# Designing a minibinder against a DjlA domain protein

The target is a co-chaperone DjlA N-terminal domain-containing protein from Verrucomicrobiota.

Target sequence: MGEFKSPETREAEAMIAKAVSIMKADGRIEESELGILRGITSRLGIDEATAERILEDPEDVESSLPGDPFKRALFIVFMASAVWADGHADESEQHLLSEIGKSLDYTSEQIRTATDAVASAMEGGEGEFDPALIAVKVASAFS

Starting binder: MKRKEYLDGFFARARVFLLGELLSEEEFEEIKEKAIKLGVDEEKAEKIVDAMRKENEEVKKRQ

Computed backbone of the complex, before any changes:
Amino acid sequence: MGEFKSPETREAEAMIAKAVSIMKADGRIEESELGILRGITSRLGIDEATAERILEDPEDVESSLPGDPFKRALFIVFMASAVWADGHADESEQHLLSEIGKSLDYTSEQIRTATDAVASAMEGGEGEFDPALIAVKVASAFS
Amino acid sequence: MKRKEYLDGFFARARVFLLGELLSEEEFEEIKEKAIKLGVDEEKAEKIVDAMRKENEEVKKRQ
Repeated sequence: MGEFKSPETREAEAMIAKAVSIMKADGRIEESELGILRGITSRLGIDEATAERILEDPEDVESSLPGDPFKRALFIVFMASAVWADGHADESEQHLLSEIGKSLDYTSEQIRTATDAVASAMEGGEGEFDPALIAVKVASAFS
Repeated sequence: MKRKEYLDGFFARARVFLLGELLSEEEFEEIKEKAIKLGVDEEKAEKIVDAMRKENEEVKKRQ
């Protein structure tokens, strides 16, 4: 009964599946990276069975990505925020963000822009922290 | 304050936008105005917010 998924939920699953597929093609996914990915799927409300299926068999998931630059920017902001919440942006976490960026056809410069925008919002005291505003800022920088 | 607790609201709000929840026209205008105040070019802010409006209309049609 709860098997219906909105197109937006399927898009989010496809973005995660694409990132996982690229990471597997580049080598093993580290345990720490899996932990972050599981945290991300949980925060998106993706059920555990679906999340594990994506992590195991990403090629079985629809690979269509949104063409909308706001949606892509919002996803990257979401991911960068999850990494920031973990406490540091160490080498393993920077690698994860780089691989996620590749999956969305972002350059390293674009990923740095998104990462800097997230850090600035969290450190700068911009009043209410608003992911939509950060994503608009990121999307505007490269549109 | 703990990073995790501070960010729980952020993730909940980001999920709204990622999963296609409906927004009011007042909310779209507020996002645009705040983005302009943060230095986003007015024409770019309007273009991006218009894309969000189109997404909102597609979600509305499914309800």

All structures and outcomes are computed rather than measured, with each replacement judged by how a structure prediction model scores the interface.

## Mutant 1

What happens on changing the binder's leucine 19, glycine 20 and alanine 35 all to arginine?

Result: The mutant is inferior by the score, so the starting design remains the incumbent, the best design so far. Binder Leu19 rests against target Thr9, while the other two positions only graze the target. The mutant cannot be placed reliably; three long, charged side chains may be hard to accommodate.

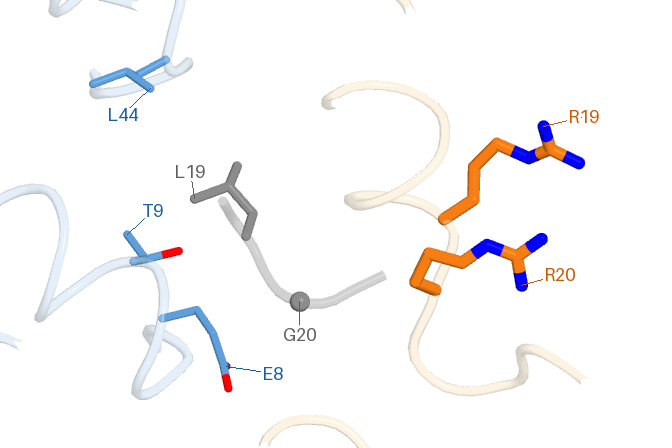
Leucine 19 and glycine 20 to arginine, overlaid on the earlier pose, with old side chains gray, new ones orange, and target Glu8, Thr9 and Leu44 blue. Only one of the repeated predictions is pictured each time, with dashes for its possible hydrogen bonds; only those that persist from model to model count as bonds in the text.

## Mutant 2

How does valine 40 to proline, in a binder loop, fare?

Result: It is predicted to destabilize the complex and is dropped. Valine lies against target Val136 and Lys137, whereas proline leaves the binding geometry uncertain. Its ring restricts the backbone, which may distort the loop.

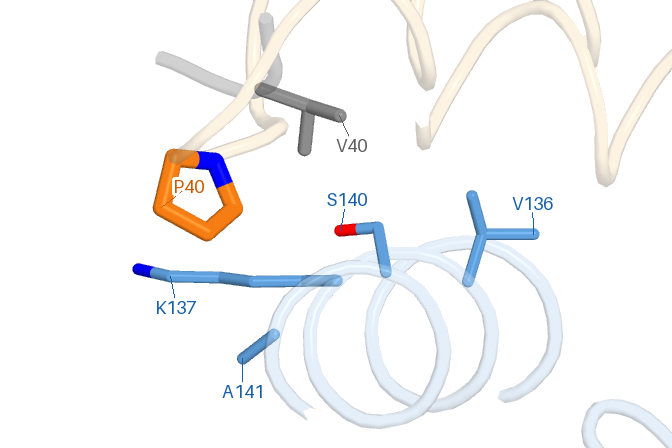
Valine 40 to proline, with target Val136, Lys137 and Ser140.

## Mutant 3

What comes of pairing leucine 19 to methionine with glutamate 55 to arginine?

Result: The score is essentially unchanged, and the incumbent stays. Methionine keeps leucine's contact with target Thr9. Arginine forms salt bridges with target Glu8 and Asp68 but puts a like charge beside target Lys71, the glutamate's former partner. These effects may cancel.

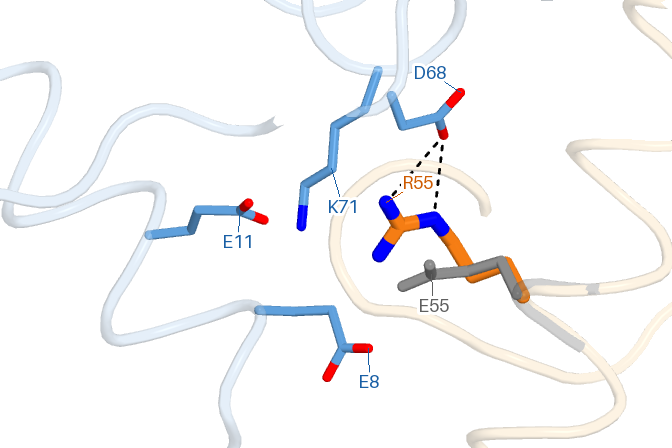
Glutamate 55 to arginine, among target Glu8, Glu11, Asp68 and Lys71.

## Mutant 4

What do tyrosine 6 to arginine and lysine 34 to arginine do together?

Result: The pair is predicted to stabilize the complex, making this mutant the incumbent. In binder helix 1, Arg6 lies against target Phe129 as tyrosine does. In helix 2, Arg34 retains contact with target Leu133 and adds a salt bridge to Asp130 and a hydrogen bond to the Gly127 backbone. Arginine's branched tip suits such bonding and may explain the gain, though neither replacement is tested alone.

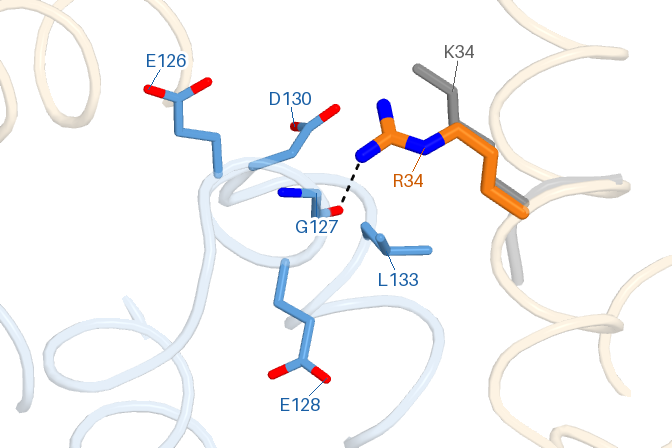
Lysine 34 to arginine, with target Gly127, Asp130 and Leu133.

## Mutant 5

How does binder helix 3 respond to methionine 52 to leucine?

Result: By the score this mutant is inferior, and methionine stays. Binder Met52 touches target Phe70; with leucine, no dependable complex emerges. The shorter, branched side chain may fit the aromatic ring less well.

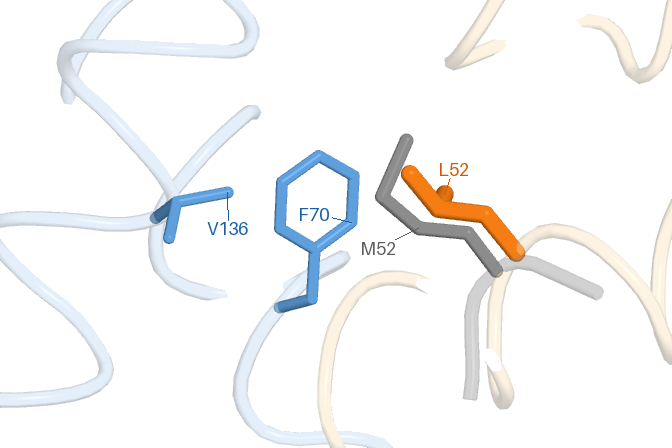
Methionine 52 to leucine, near target Phe70 and Val136.

## Mutant 6

What follows from alanine 14 to glutamate in binder helix 1?

Result: The replacement is predicted to destabilize the complex greatly and is rejected. Alanine nestles against target Phe78 and Pro131. The mutant's placement is uncertain, probably because a larger, charged group suits this nonpolar spot poorly.

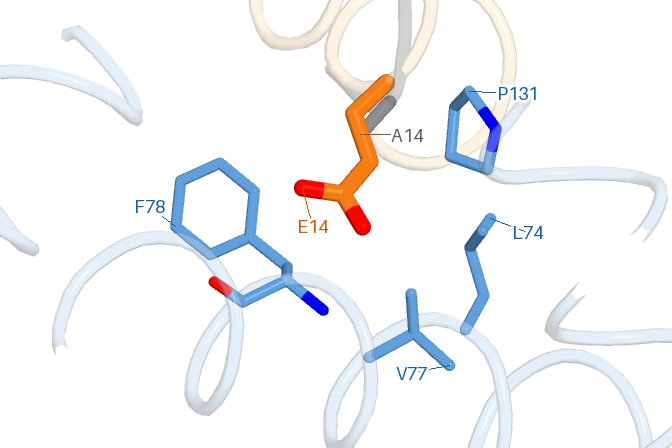
Alanine 14 to glutamate, with target Leu74, Val77, Phe78 and Pro131.

## Mutant 7

What is the effect of lysine 32 to leucine in binder helix 2?

Result: Superior by the score, this mutant becomes the incumbent. Neither side chain touches the target consistently, so contacts do not explain the gain.

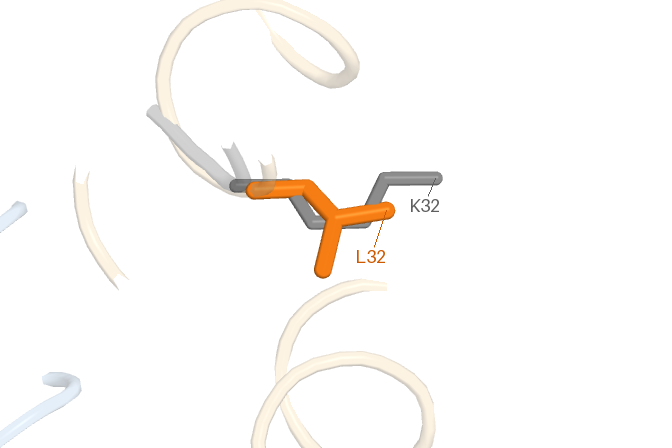
Lysine 32 to leucine, with no target residue near enough to draw.

## Mutant 8

What if phenylalanine 11 and phenylalanine 17, in binder helix 1, both change to tyrosine?

Result: The mutant is inferior by the score and is set aside. Binder Tyr11 adds hydrogen bonds to the backbone of target Ser81 and Ala82 but loses contact with Ala85. Binder Tyr17 exchanges target Phe70 for Pro131, and some packing elsewhere on the helix disappears. Burying hydroxyl groups may cost more than the new bonds repay.

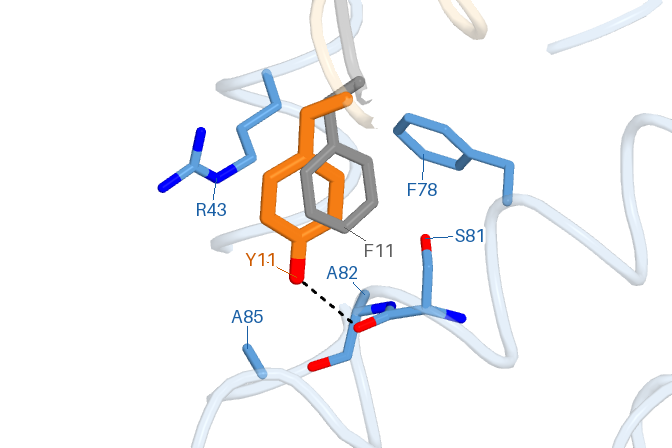
Phenylalanine 11 to tyrosine, with target Arg43, Phe78, Ser81 and Ala82.

## Mutant 9

How do isoleucine 31 to phenylalanine and arginine 62 to isoleucine fare?

Result: Together they are predicted to destabilize the complex severely, and neither is kept. In the incumbent, Ile31 meets target Ala132, while Arg62 touches target Pro7 and forms a salt bridge with Glu8. The mutant has no trustworthy pose; crowding by the ring, loss of the charge, or both could be responsible.

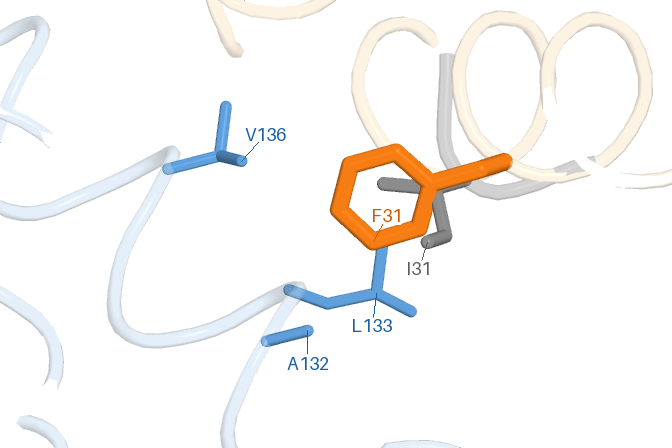
Isoleucine 31 to phenylalanine, beside target Ala132, Leu133 and Val136.

## Mutant 10

What does valine 40 to tyrosine do in the binder loop?

Result: The score is about level, so valine stays. Tyrosine keeps the contact with target Lys137 and hydrogen-bonds to the Leu133 backbone. Meanwhile binder Lys44 loses its hydrogen bond to target Ser140, perhaps offsetting that addition.

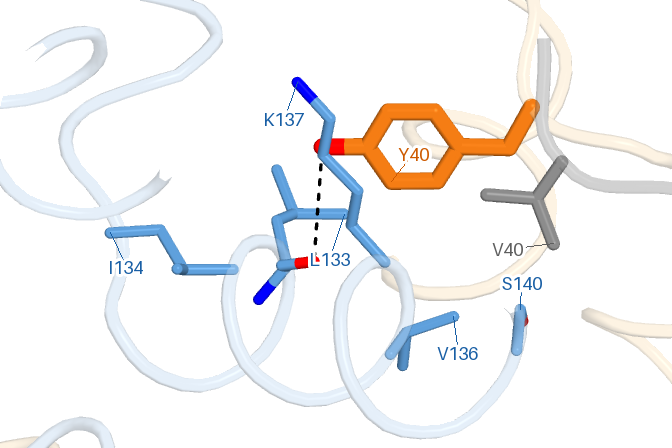
Valine 40 to tyrosine, with target Leu133, Lys137 and Ser140.

## Mutant 11

What happens with phenylalanine 11 to tryptophan, arginine 15 to leucine and glutamate 55 to arginine?

Result: The combination is far inferior by the score and is discarded. The incumbent's Phe11 sits in the target patch around Phe78, its Arg15 touches target Leu44, and its Glu55 pairs with target Lys71. All three sites change and the mutant's contacts are unresolved, so no single replacement can be blamed.

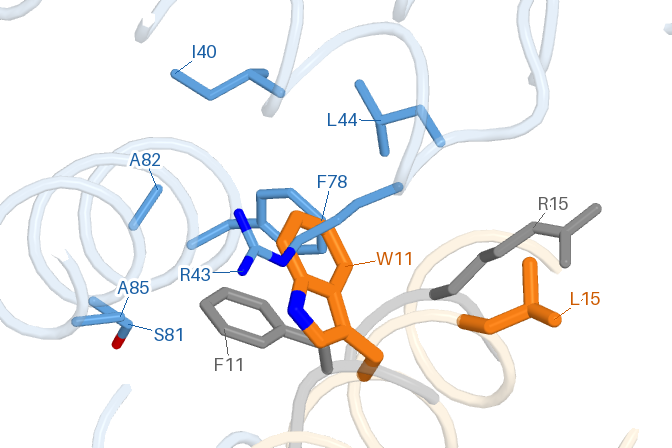
Phenylalanine 11 to tryptophan and arginine 15 to leucine, overlaid on the earlier pose, with target Arg43, Leu44, Phe78 and Ser81.

## Mutant 12

How does alanine 35 to serine, in binder helix 2, turn out?

Result: Serine is predicted to stabilize the complex and is carried forward. Both residues only brush target Leu133 and Val136, and binder Lys44 loses its hydrogen bond to target Ser140. The contacts leave the improvement unexplained.

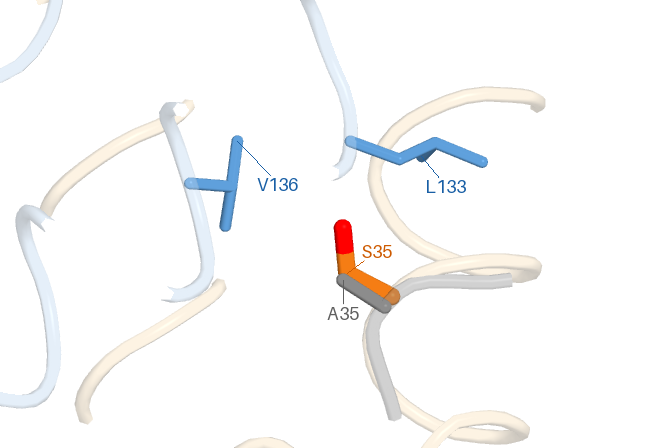
Alanine 35 to serine, near target Leu133 and Val136.

## Mutant 13

What comes of leucine 19 to methionine with alanine 51 to isoleucine?

Result: This mutant is superior by the score and takes over as incumbent. Both old side chains make only glancing contact. Now binder Met19 packs against target Thr9, and binder Ile51 against target Asp68 and Pro69. Longer nonpolar side chains plausibly close gaps, although their separate contributions are unknown.

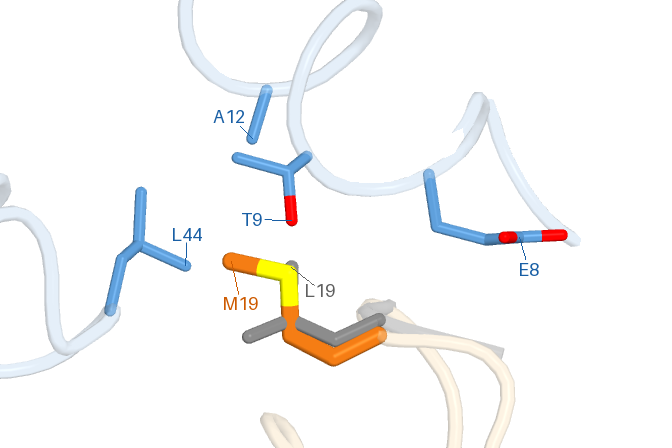
Leucine 19 to methionine, with target Glu8, Thr9, Ala12 and Leu44.

## Mutant 14

What about serine 35 to valine, isoleucine 48 to glutamate and glutamate 55 to aspartate?

Result: A large destabilization is predicted, and the incumbent stands. Binder Ser35 hardly meets the target, and Glu55 sits near acidic target residues, but Ile48 packs against target Phe70, Val136, Ala139 and Ser140. Charge in that mostly nonpolar patch is a likely culprit, though the mutant gives no reliable structure and the replacements are not separated.

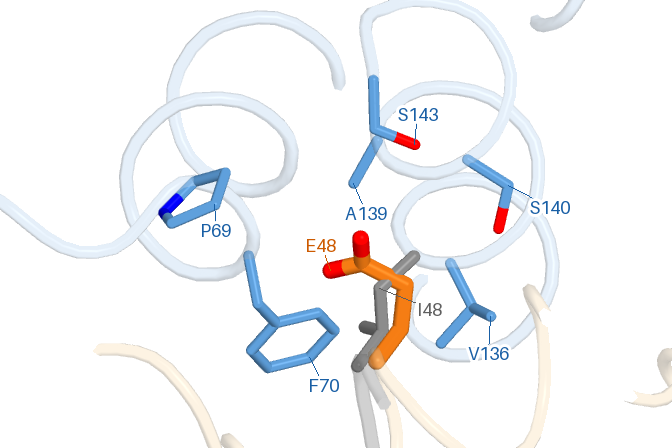
Isoleucine 48 to glutamate, with target Phe70, Val136, Ala139 and Ser140.

## Mutant 15

How do phenylalanine 17 to tyrosine and isoleucine 51 to leucine compare with the incumbent?

Result: They are inferior by the score and are not adopted. Binder Tyr17 keeps the ring's contacts, reaches target Pro131 and hydrogen-bonds to Asp130, while binder Leu51 loses target Asp68. Both mutants containing Tyr17 fall behind, hinting that phenylalanine suits this site better, but each carries another replacement.

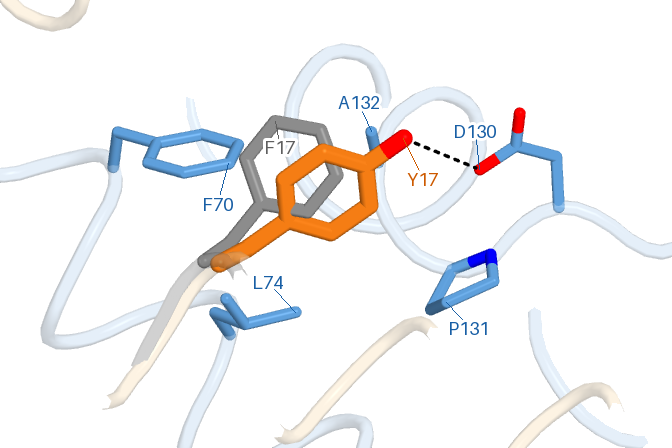
Phenylalanine 17 to tyrosine, with target Phe70, Leu74, Asp130 and Pro131.

## Mutant 16

What is the effect of methionine 52 to valine?

Result: Valine is far inferior by the score, so methionine remains. Both touch target Phe70, so the contact alone does not explain the drop. Taken with the leucine result, it suggests that a long, unbranched side chain fits best.

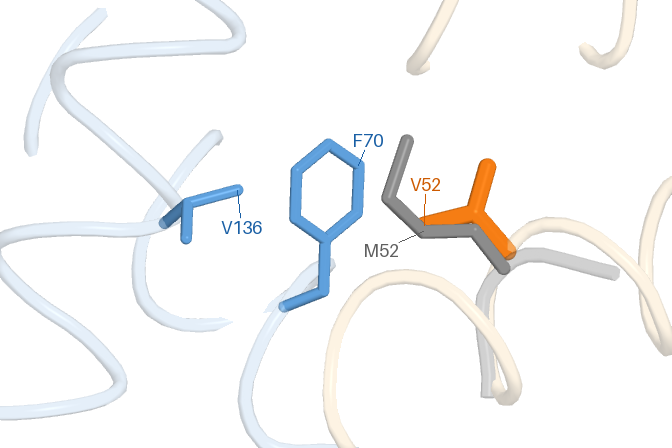
Methionine 52 to valine, near target Phe70 and Val136.

## Mutant 17

What follows from arginine 6 to aspartate, arginine 15 to lysine and lysine 44 to leucine?

Result: The trio is predicted to destabilize the complex and is dropped. The positions keep their respective target partners, Phe129, Leu44 and Ser140, so the contacts offer no clear cause. Losing positive charge against an acidic target may contribute.

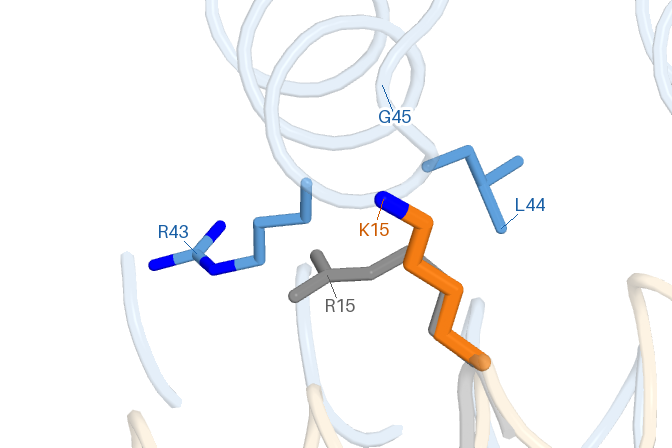
Arginine 15 to lysine, beside target Arg43, Leu44 and Gly45.

## Mutant 18

How does arginine 15 to glutamate fare by itself?

Result: The score rates it inferior, and arginine is retained. Arginine lies along target Leu44, whereas glutamate only skims Arg43, Leu44 and Gly45. Shorter reach, reversed charge or both may account for the loss.

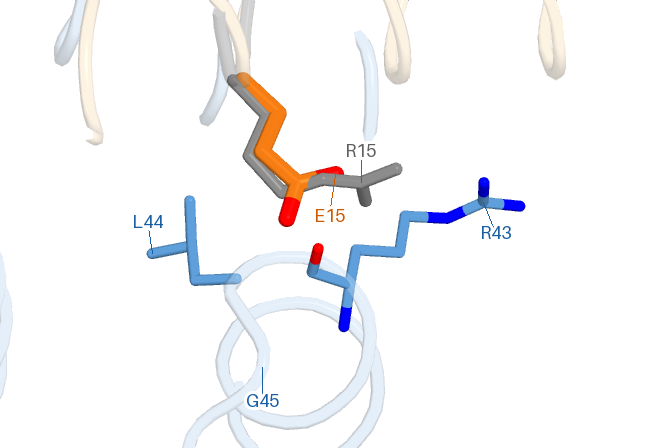
Arginine 15 to glutamate, beside target Arg43, Leu44 and Gly45.

## Mutant 19

What happens with lysine 2 to serine, phenylalanine 11 to tryptophan and glutamate 55 to lysine?

Result: These replacements are predicted to stabilize the complex, and all are kept. Binder position 2 has no lasting target contact either way. Binder Trp11 retains target Arg43 and Phe78, exchanges Ala82 for Ala85, and hydrogen-bonds to Ser81. Binder Lys55 rests against target Asp68, removing a negative charge near that residue and Glu8. Either change could help, and tryptophan's presence here suggests that it is not solely responsible for the drop in mutant 11.

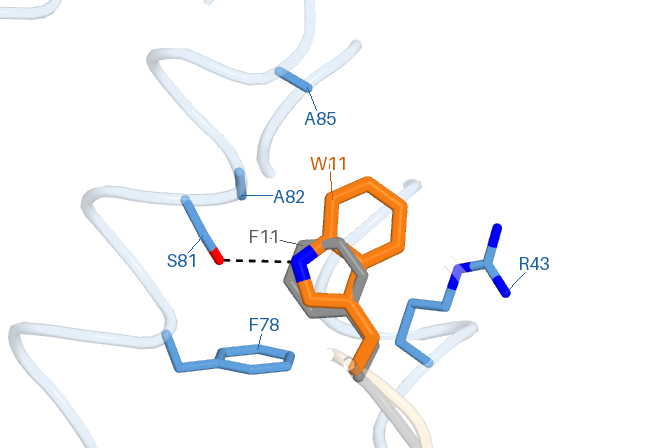
Phenylalanine 11 to tryptophan, with target Arg43, Phe78, Ser81 and Ala85.

## The final design

Mutant 19 is the best overall, far superior to the start by the score. Its accumulated replacements are Ser2, Arg6, Trp11, Met19, Leu32, Arg34, Ser35, Ile51 and Lys55.

Final binder: MSRKERLDGFWARARVFLMGELLSEEEFEEILERSIKLGVDEEKAEKIVDIMRKKNEEVKKRQ

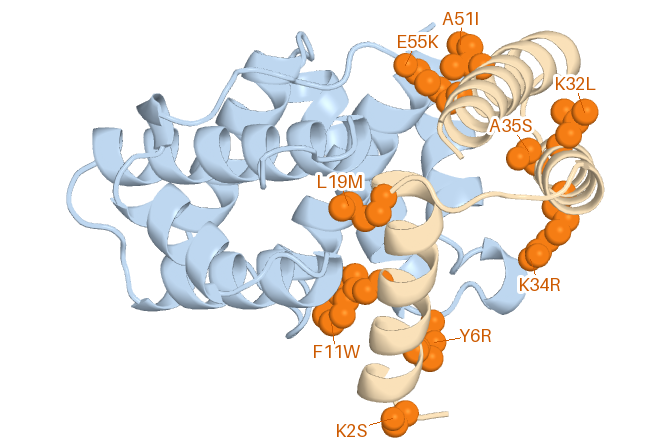
The final complex, with the target pale blue, the binder pale orange and side chains that differ from the start as orange spheres.

## What this target wants from a binder

The predictions favor a nonpolar face on binder helix 1: aromatic rings at 10, 11 and 17, a small alanine at 14 and leucine at 18, together covering the target surface around Leu74, Phe78 and Pro131. On binder helix 3, they favor Ile48 and the flexible Met52 against target Phe70. Binder Met19 and Ile51, as a pair, extend the packing.

Around this core, the favored binder has long, positive side chains: Arg6 on target Phe129, Arg13 by target Asp130, Arg15 along target Leu44, Arg34 on target Leu133, Lys55 by target Asp68 and Arg62 by target Glu8. Most of this evidence comes from modelled contacts or combined replacements.

The predictions argue against glutamate at binder positions 14 and 15, proline at 40, and leucine or valine at 52, and less certainly against charge at 48 or tyrosine at 17. An extra hydrogen bond does not guarantee better predicted binding, while positions with little or no target contact, such as 32 and 35, can still improve it.